Client: My target is a phage protein with this sequence: MNLTLNDKRVLRLIKVGAENSITGAEISLITKLAERTVQDIISRLITRYGVPIIGVRHGAFRGYFIPANKEELLDGAKAFYNQVQEEQKRLSVLLNADLESYKELLKGADTNV

The starting design is a 70-residue minibinder: SYFERLRRTFLNKIPFFLMLVREGAASPELVEAFERTSRAFARGPPAAEEAERALRRFAEVLAEDLRRAA

A model of the two together, with the target as the first chain:
């Protein structure tokens, strides 16, 4: 693993369990890195290095943590999972598009006007 | 328990709050949110819903004040 010094500094602050979540603003304060830089590092930790970091945007456990168990993993990822499912549904519609049939939904509006 | 997980989260944020207070950078809104959250947790598990709402607000204002102080 070829983590940068700043990657390691950020990773060390991300603890196990939702109750130990730490926000980007809190990480930024400790590390002296801009919050945007912290977000870039966390993205890299997830996508390049496979660290299972959950980001919660709202609520009491707002922030970043590593899930302690599968329940935390699924709960923390639920919004992202649902978004991925919705985008897959949109893609399927486009890949199977009938460019004409939607016009039947407009019959009350008279599509020939 | 869920109440104790909420309480742990609050306790973990206290050092950041105290740092802002020491530096004179804690907003009045942050101090009020801290006090509200402390009172809710002092009431114990029956106040879990109030504690969760207060903690959510406290965390939001804390993040804002931390950004301003940066």

How does it sit?

Consultant: Every structure and outcome here is computed, with no experiment behind it. Binder helix 1 lies against target Glu19 and Phe61, both in loops, and reaches a target helix bearing Glu26, Leu29 and Ile30. Binder helix 3 meets target Gly59, Ala60, Ala25, Glu26 and Glu35. Each mutant is compared with the parent sequence, meaning the best design so far.

Client: Binder Arg67 forms a salt bridge with target Glu35, close to target Arg62. What does R67K do?

Consultant: It is predicted to be neutral, so the parent sequence stays. Lysine loses the bridge and remains near the like charge, suggesting that this bridge contributes little.

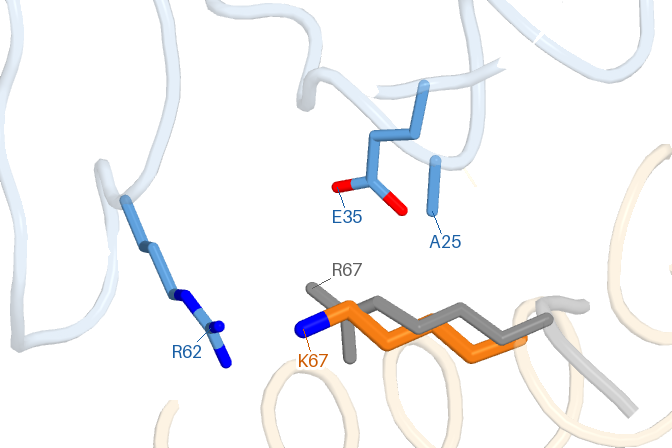
R67K, with the old side chain gray, the new one orange, and target Ala25, Glu35 and Arg62 blue. In every panel, a dashed line is a polar contact in that particular model; a bond that most other predictions lack is treated as absent in the text.

Client: R5N/R67H changes that position along with binder Arg5, which touches target Glu19 and Phe61 and forms salt bridges with Glu19 and Glu72.

Consultant: Predicted affinity decreases, and the binder cannot be placed reliably. Losing the salt bridges may be responsible, though the two substitutions cannot be separated.

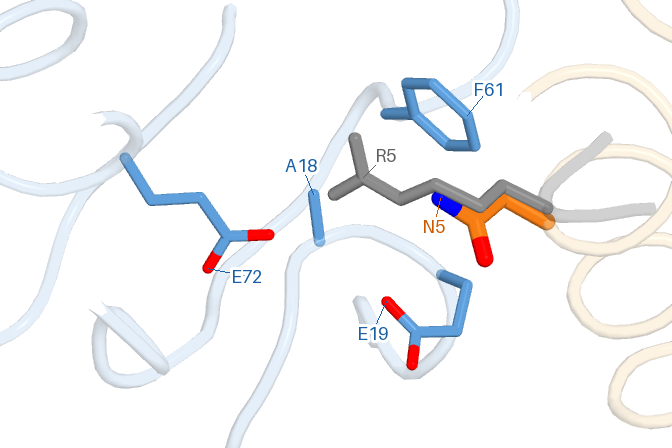
R5N beside target Glu19, Phe61 and Glu72.

Client: Binder Phe16 rests against target Glu26, Leu29 and Ile30. What about F16Y?

Consultant: It is expected to hurt. No dependable binding arrangement emerges. Perhaps the added hydroxyl is costly to bury against leucine and isoleucine, whose side chains offer no hydrogen bond.

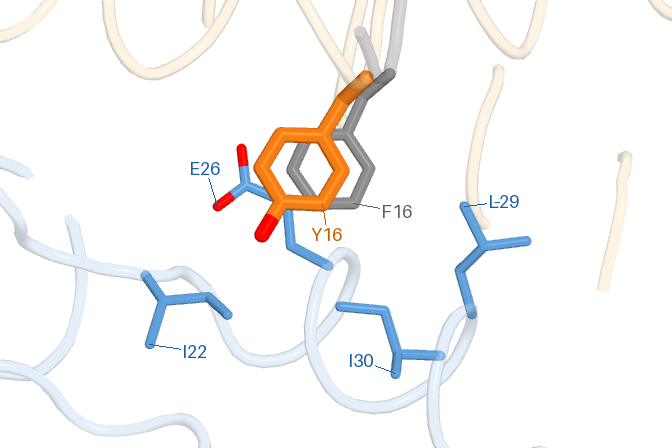
F16Y with target Glu26, Leu29 and Ile30.

Client: And Y2R/F16I, replacing that same ring and binder Tyr2, which touches target Phe61?

Consultant: This is a poorer predicted binder, with uncertain placement. Both aromatic contacts are replaced, and either loss could matter.

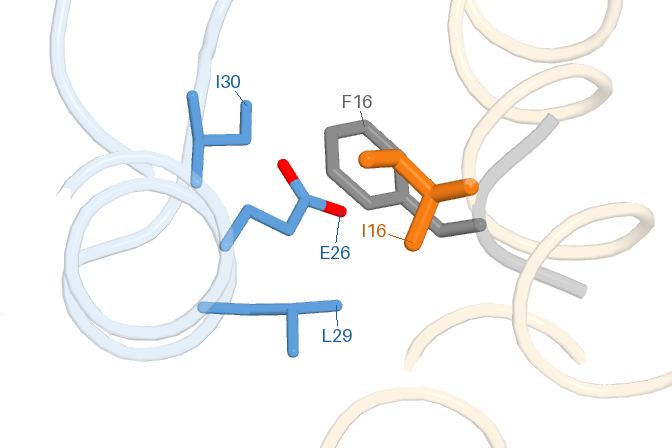
F16I facing target Glu26, Leu29 and Ile30.

Client: F16Y/L62V combines the tyrosine with a change at binder Leu62, which only grazes target Glu26.

Consultant: The pair is predicted to impair binding and gives no trustworthy complex. F16Y does that alone, so this says little about valine.

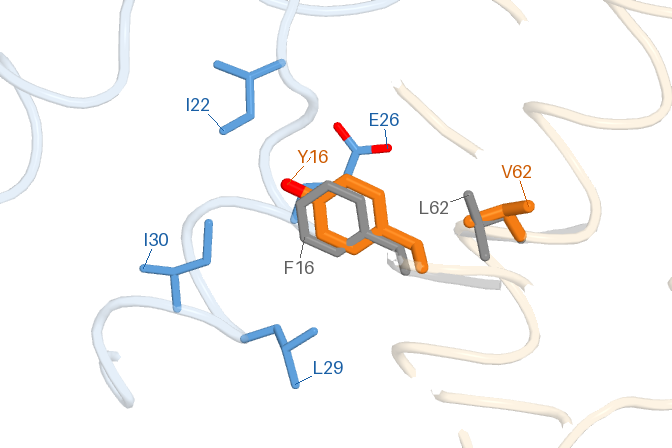
F16Y/L62V near target Ile22, Glu26, Leu29 and Ile30.

Client: What about R5H alone, at the arginine bridging target Glu19 and Glu72?

Consultant: It is predicted to be deleterious, and its contacts are unresolved. Histidine is shorter and mostly uncharged, so it probably cannot engage both carboxylates.

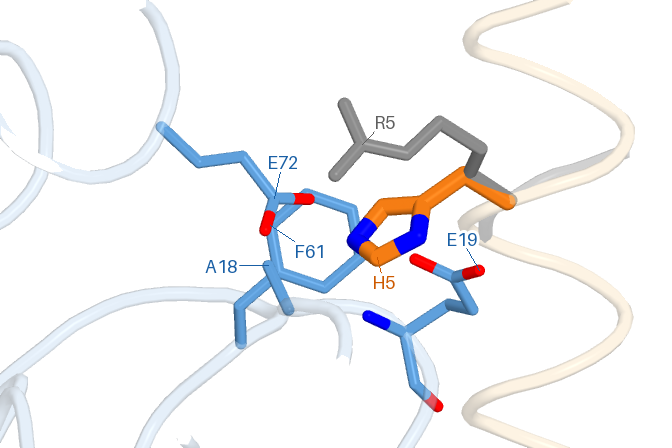
R5H laid onto the parent's pose, with target Glu19, Phe61 and Glu72.

Client: Binder Thr9 hydrogen-bonds to the backbone of target Glu19 and touches Phe61. How does T9F fare?

Consultant: Predicted affinity increases, making this the parent sequence. Phe9 gives up the hydrogen bond but lies against target Glu19, Ala60 and Phe61. Binder Lys13 gains a hydrogen bond to the target's Ser21 backbone and contact with its Glu26, while binder Leu55 leaves target Ala60. The added contacts plausibly outweigh the losses.

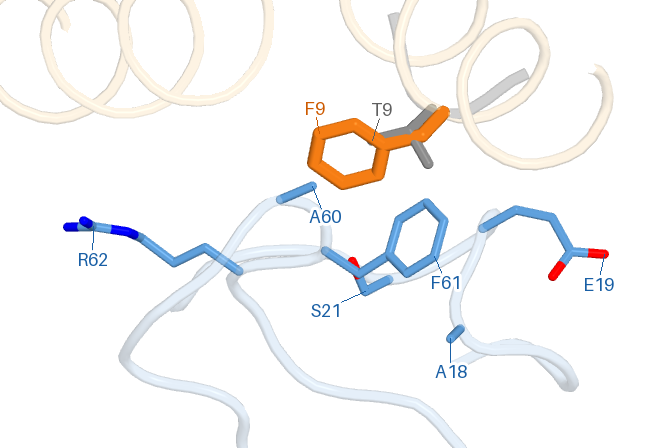
T9F among target Glu19, Ser21, Ala60 and Phe61.

Client: F9A/R56E replaces that ring and binder Arg56, which sits against target Gly59.

Consultant: This is a far better predicted binder, and both substitutions carry forward. Ala9 touches target Glu19 and Phe61, and Glu56 still meets Gly59. Binder Leu55 regains target Ala60, binder Ala59 reaches target Arg62, and binder Lys13 loses its added contacts. Alanine may let the helices settle closer, or glutamate may suit the region around target Arg62; neither can be credited alone.

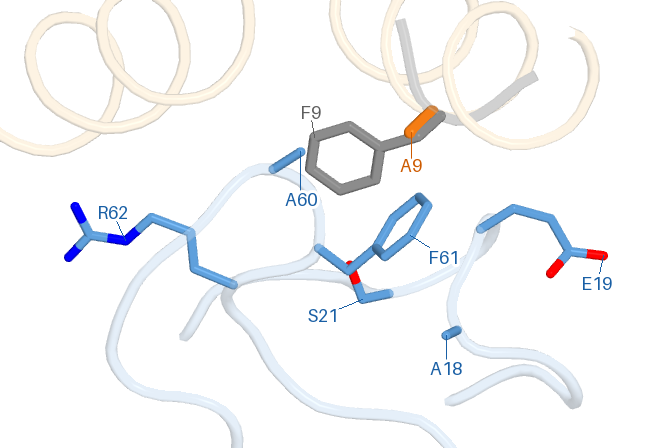
F9A with target Glu19, Ala60, Phe61 and Arg62.

Client: Binder Ala63 just brushes target Ala25. What happens with A63N?

Consultant: It is expected to help and joins the parent sequence. Asn63 nestles against target Thr23 and hydrogen-bonds to it, although binder Ala59 loses target Arg62. The longer, polar side chain apparently reaches a partner that alanine cannot.

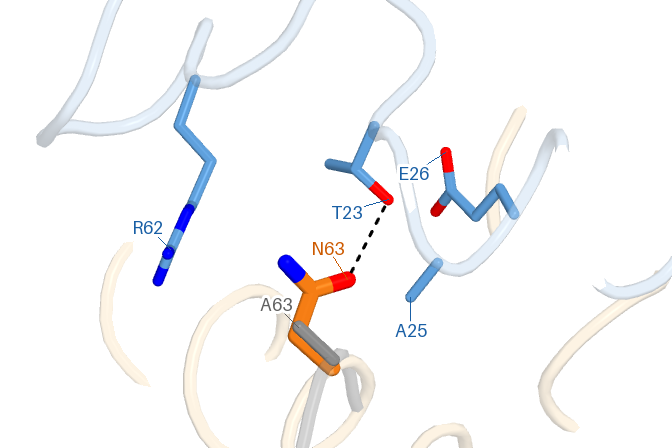
A63N beside target Thr23, Ala25 and Arg62.

Client: And Y2F/R8Y? Binder Tyr2 contacts target Phe61, and binder Arg8 lies against target Glu19.

Consultant: Predicted affinity decreases. Both new residues keep the same partners, so the contacts do not explain it. Removing a positive charge near Glu19 is one possibility.

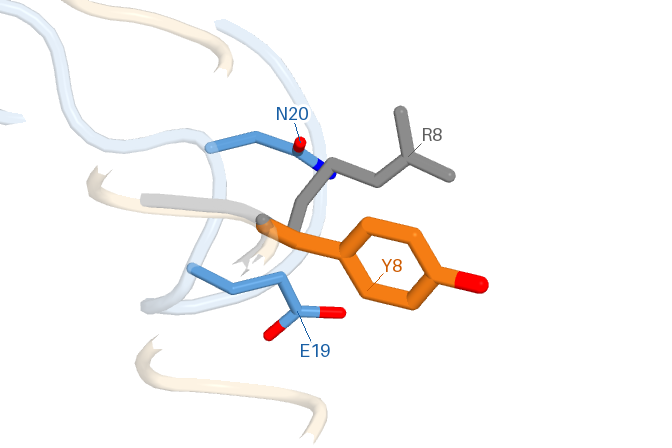
R8Y next to target Glu19 and Asn20.

Client: Binder Asn12 hydrogen-bonds to target Asn20 and the backbone of Glu19. What does N12Y do?

Consultant: It is predicted to impair binding severely. Tyr12 leans on target Asn20 and Ser21 but makes neither hydrogen bond. A compact amide seems to match this loop's polar groups in a way that ring packing cannot replace.

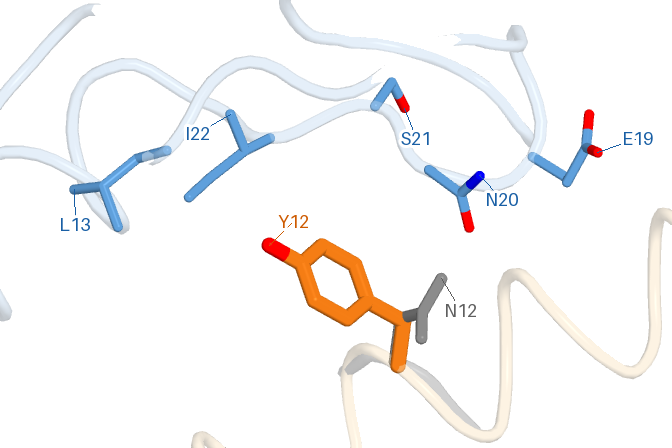
N12Y with target Glu19, Asn20 and Ser21.

Client: A9L/F16Y alters the alanine against target Glu19 and Phe61, and the ring against target Glu26, Leu29 and Ile30.

Consultant: The mutant is a much poorer predicted binder. Both positions keep their partners, with Leu9 adding target Ala60. Binder Asn63 gains target Ala25, while binder Arg5 loses its packing against target Glu19. These shifts hardly explain the drop. The tyrosine is suspect given its earlier result, but leucine may contribute.

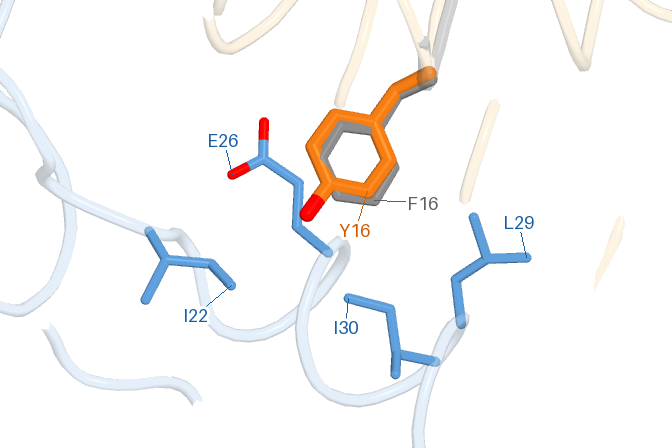
F16Y among target Ile22, Glu26, Leu29 and Ile30.

Client: How about R5W, where the arginine pairs with target Glu19 and Glu72?

Consultant: Predicted affinity decreases sharply. Trp5 lies against target Glu19 and Phe61 without either salt bridge. Binder Arg8 picks up a bridge to Glu19, apparently too little compensation. As with histidine, the missing charge is the likely cause.

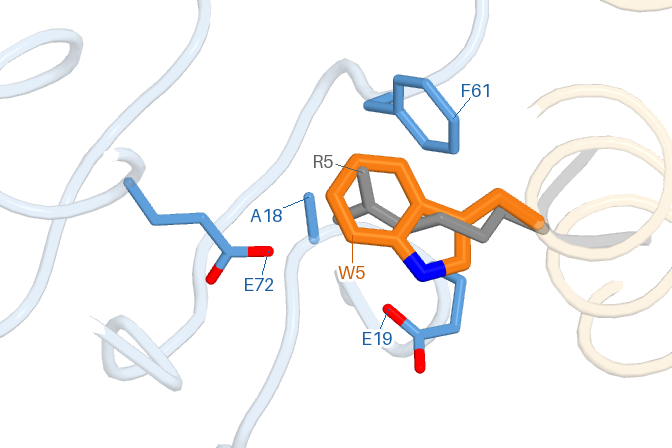
R5W near target Glu19, Phe61 and Glu72.

Client: Binder Leu66 sits on target Ala25 and Glu26. What about L66Y?

Consultant: It is expected to hurt greatly. Tyr66 keeps target Ala25, reaches Leu29 and hydrogen-bonds to Ser28, but leaves Glu26. The ring may be too bulky for leucine's spot, despite the new bond.

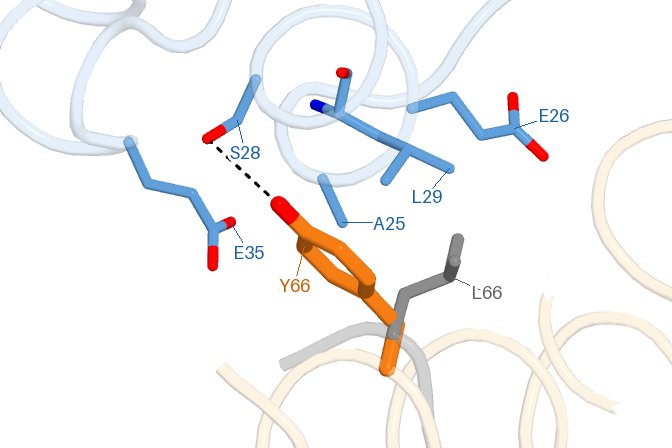
L66Y with target Ala25, Glu26, Ser28 and Leu29.

Client: And K13F, at the binder lysine that forms a salt bridge with target Glu26?

Consultant: That is predicted to be strongly deleterious, leaving no convincing bound structure. Phenylalanine probably crowds the carboxylate while depriving it of a countercharge.

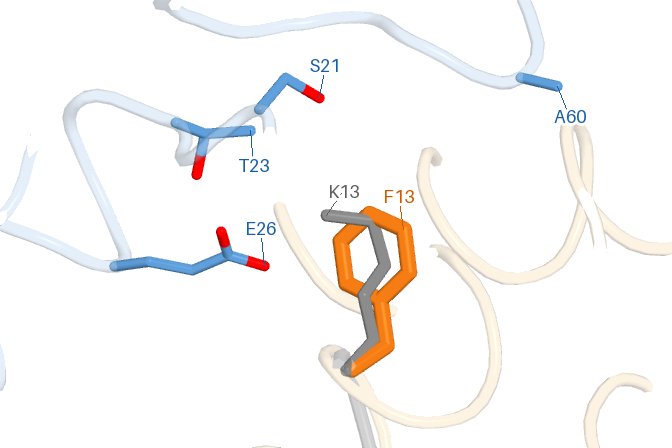
K13F laid onto the parent's pose, with target Ser21, Thr23 and Glu26.

Client: L66H returns to the leucine on target Ala25 and Glu26. How does it compare with the parent sequence?

Consultant: It is a far poorer predicted binder. His66 touches only target Leu29. Binder Phe16 loses that residue, and binder Arg5 loses packing against target Glu19. Together with tyrosine, this suggests that the site prefers an aliphatic side chain to a ring bearing polar groups.

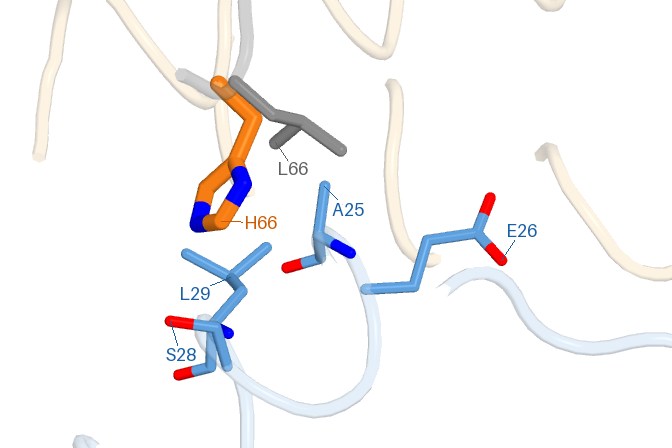
L66H beside target Ala25, Glu26 and Leu29.

Client: What of A9L/K13L, changing the alanine against target Glu19 and Phe61 and the lysine paired with target Glu26?

Consultant: Predicted affinity decreases steeply, and the binder's position is unclear. Losing the lysine's charge would fit the K13F result, although neither leucine is seen alone.

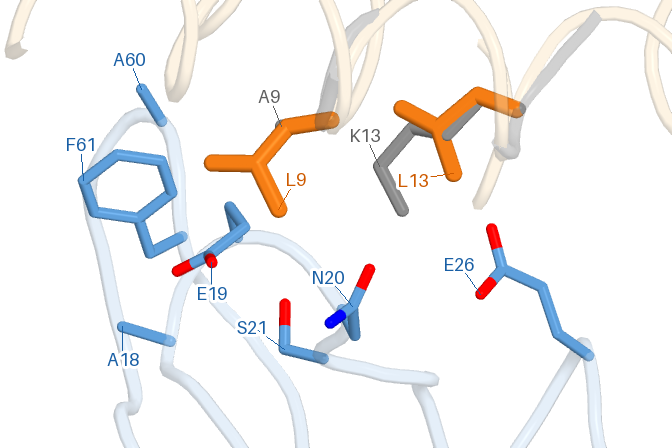
A9L/K13L laid onto the parent's pose, with target Glu19, Glu26 and Phe61.

Client: Which design is best overall?

Consultant: The one carrying T9A/R56E/A63N relative to the start. It is a far better predicted binder, with a confidently modelled interface: SYFERLRRAFLNKIPFFLMLVREGAASPELVEAFERTSRAFARGPPAAEEAERALERFAEVLNEDLRRAA

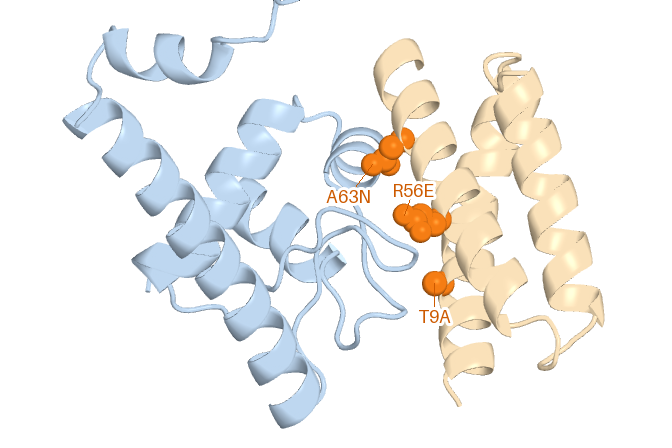
The whole complex, with the target pale blue, the binder pale orange, and the T9A/R56E/A63N side chains as orange spheres.

Client: So what does this target want from a binder?

Consultant: The predictions favor positive side chains facing its glutamates: binder Arg5 for target Glu19 and Glu72, and binder Lys13 for target Glu26. They favor compact amides on its loops, with binder Asn12 bonding to target Glu19 and Asn20, and binder Asn63 to target Thr23. Against the target helix spanning Ala25 to Ile30, they prefer the binder's nonpolar Phe16 and Leu66.

On the binder, Ala9 and Glu56 are favored as a pair, though position 9 need not be small, since phenylalanine outranks threonine there. Position 67 accepts arginine or lysine. The predictions argue against removing the charge at 5 or 13, adding a hydroxyl at 16, or placing tyrosine at 12 or tyrosine or histidine at 66, even when the replacement makes new contacts.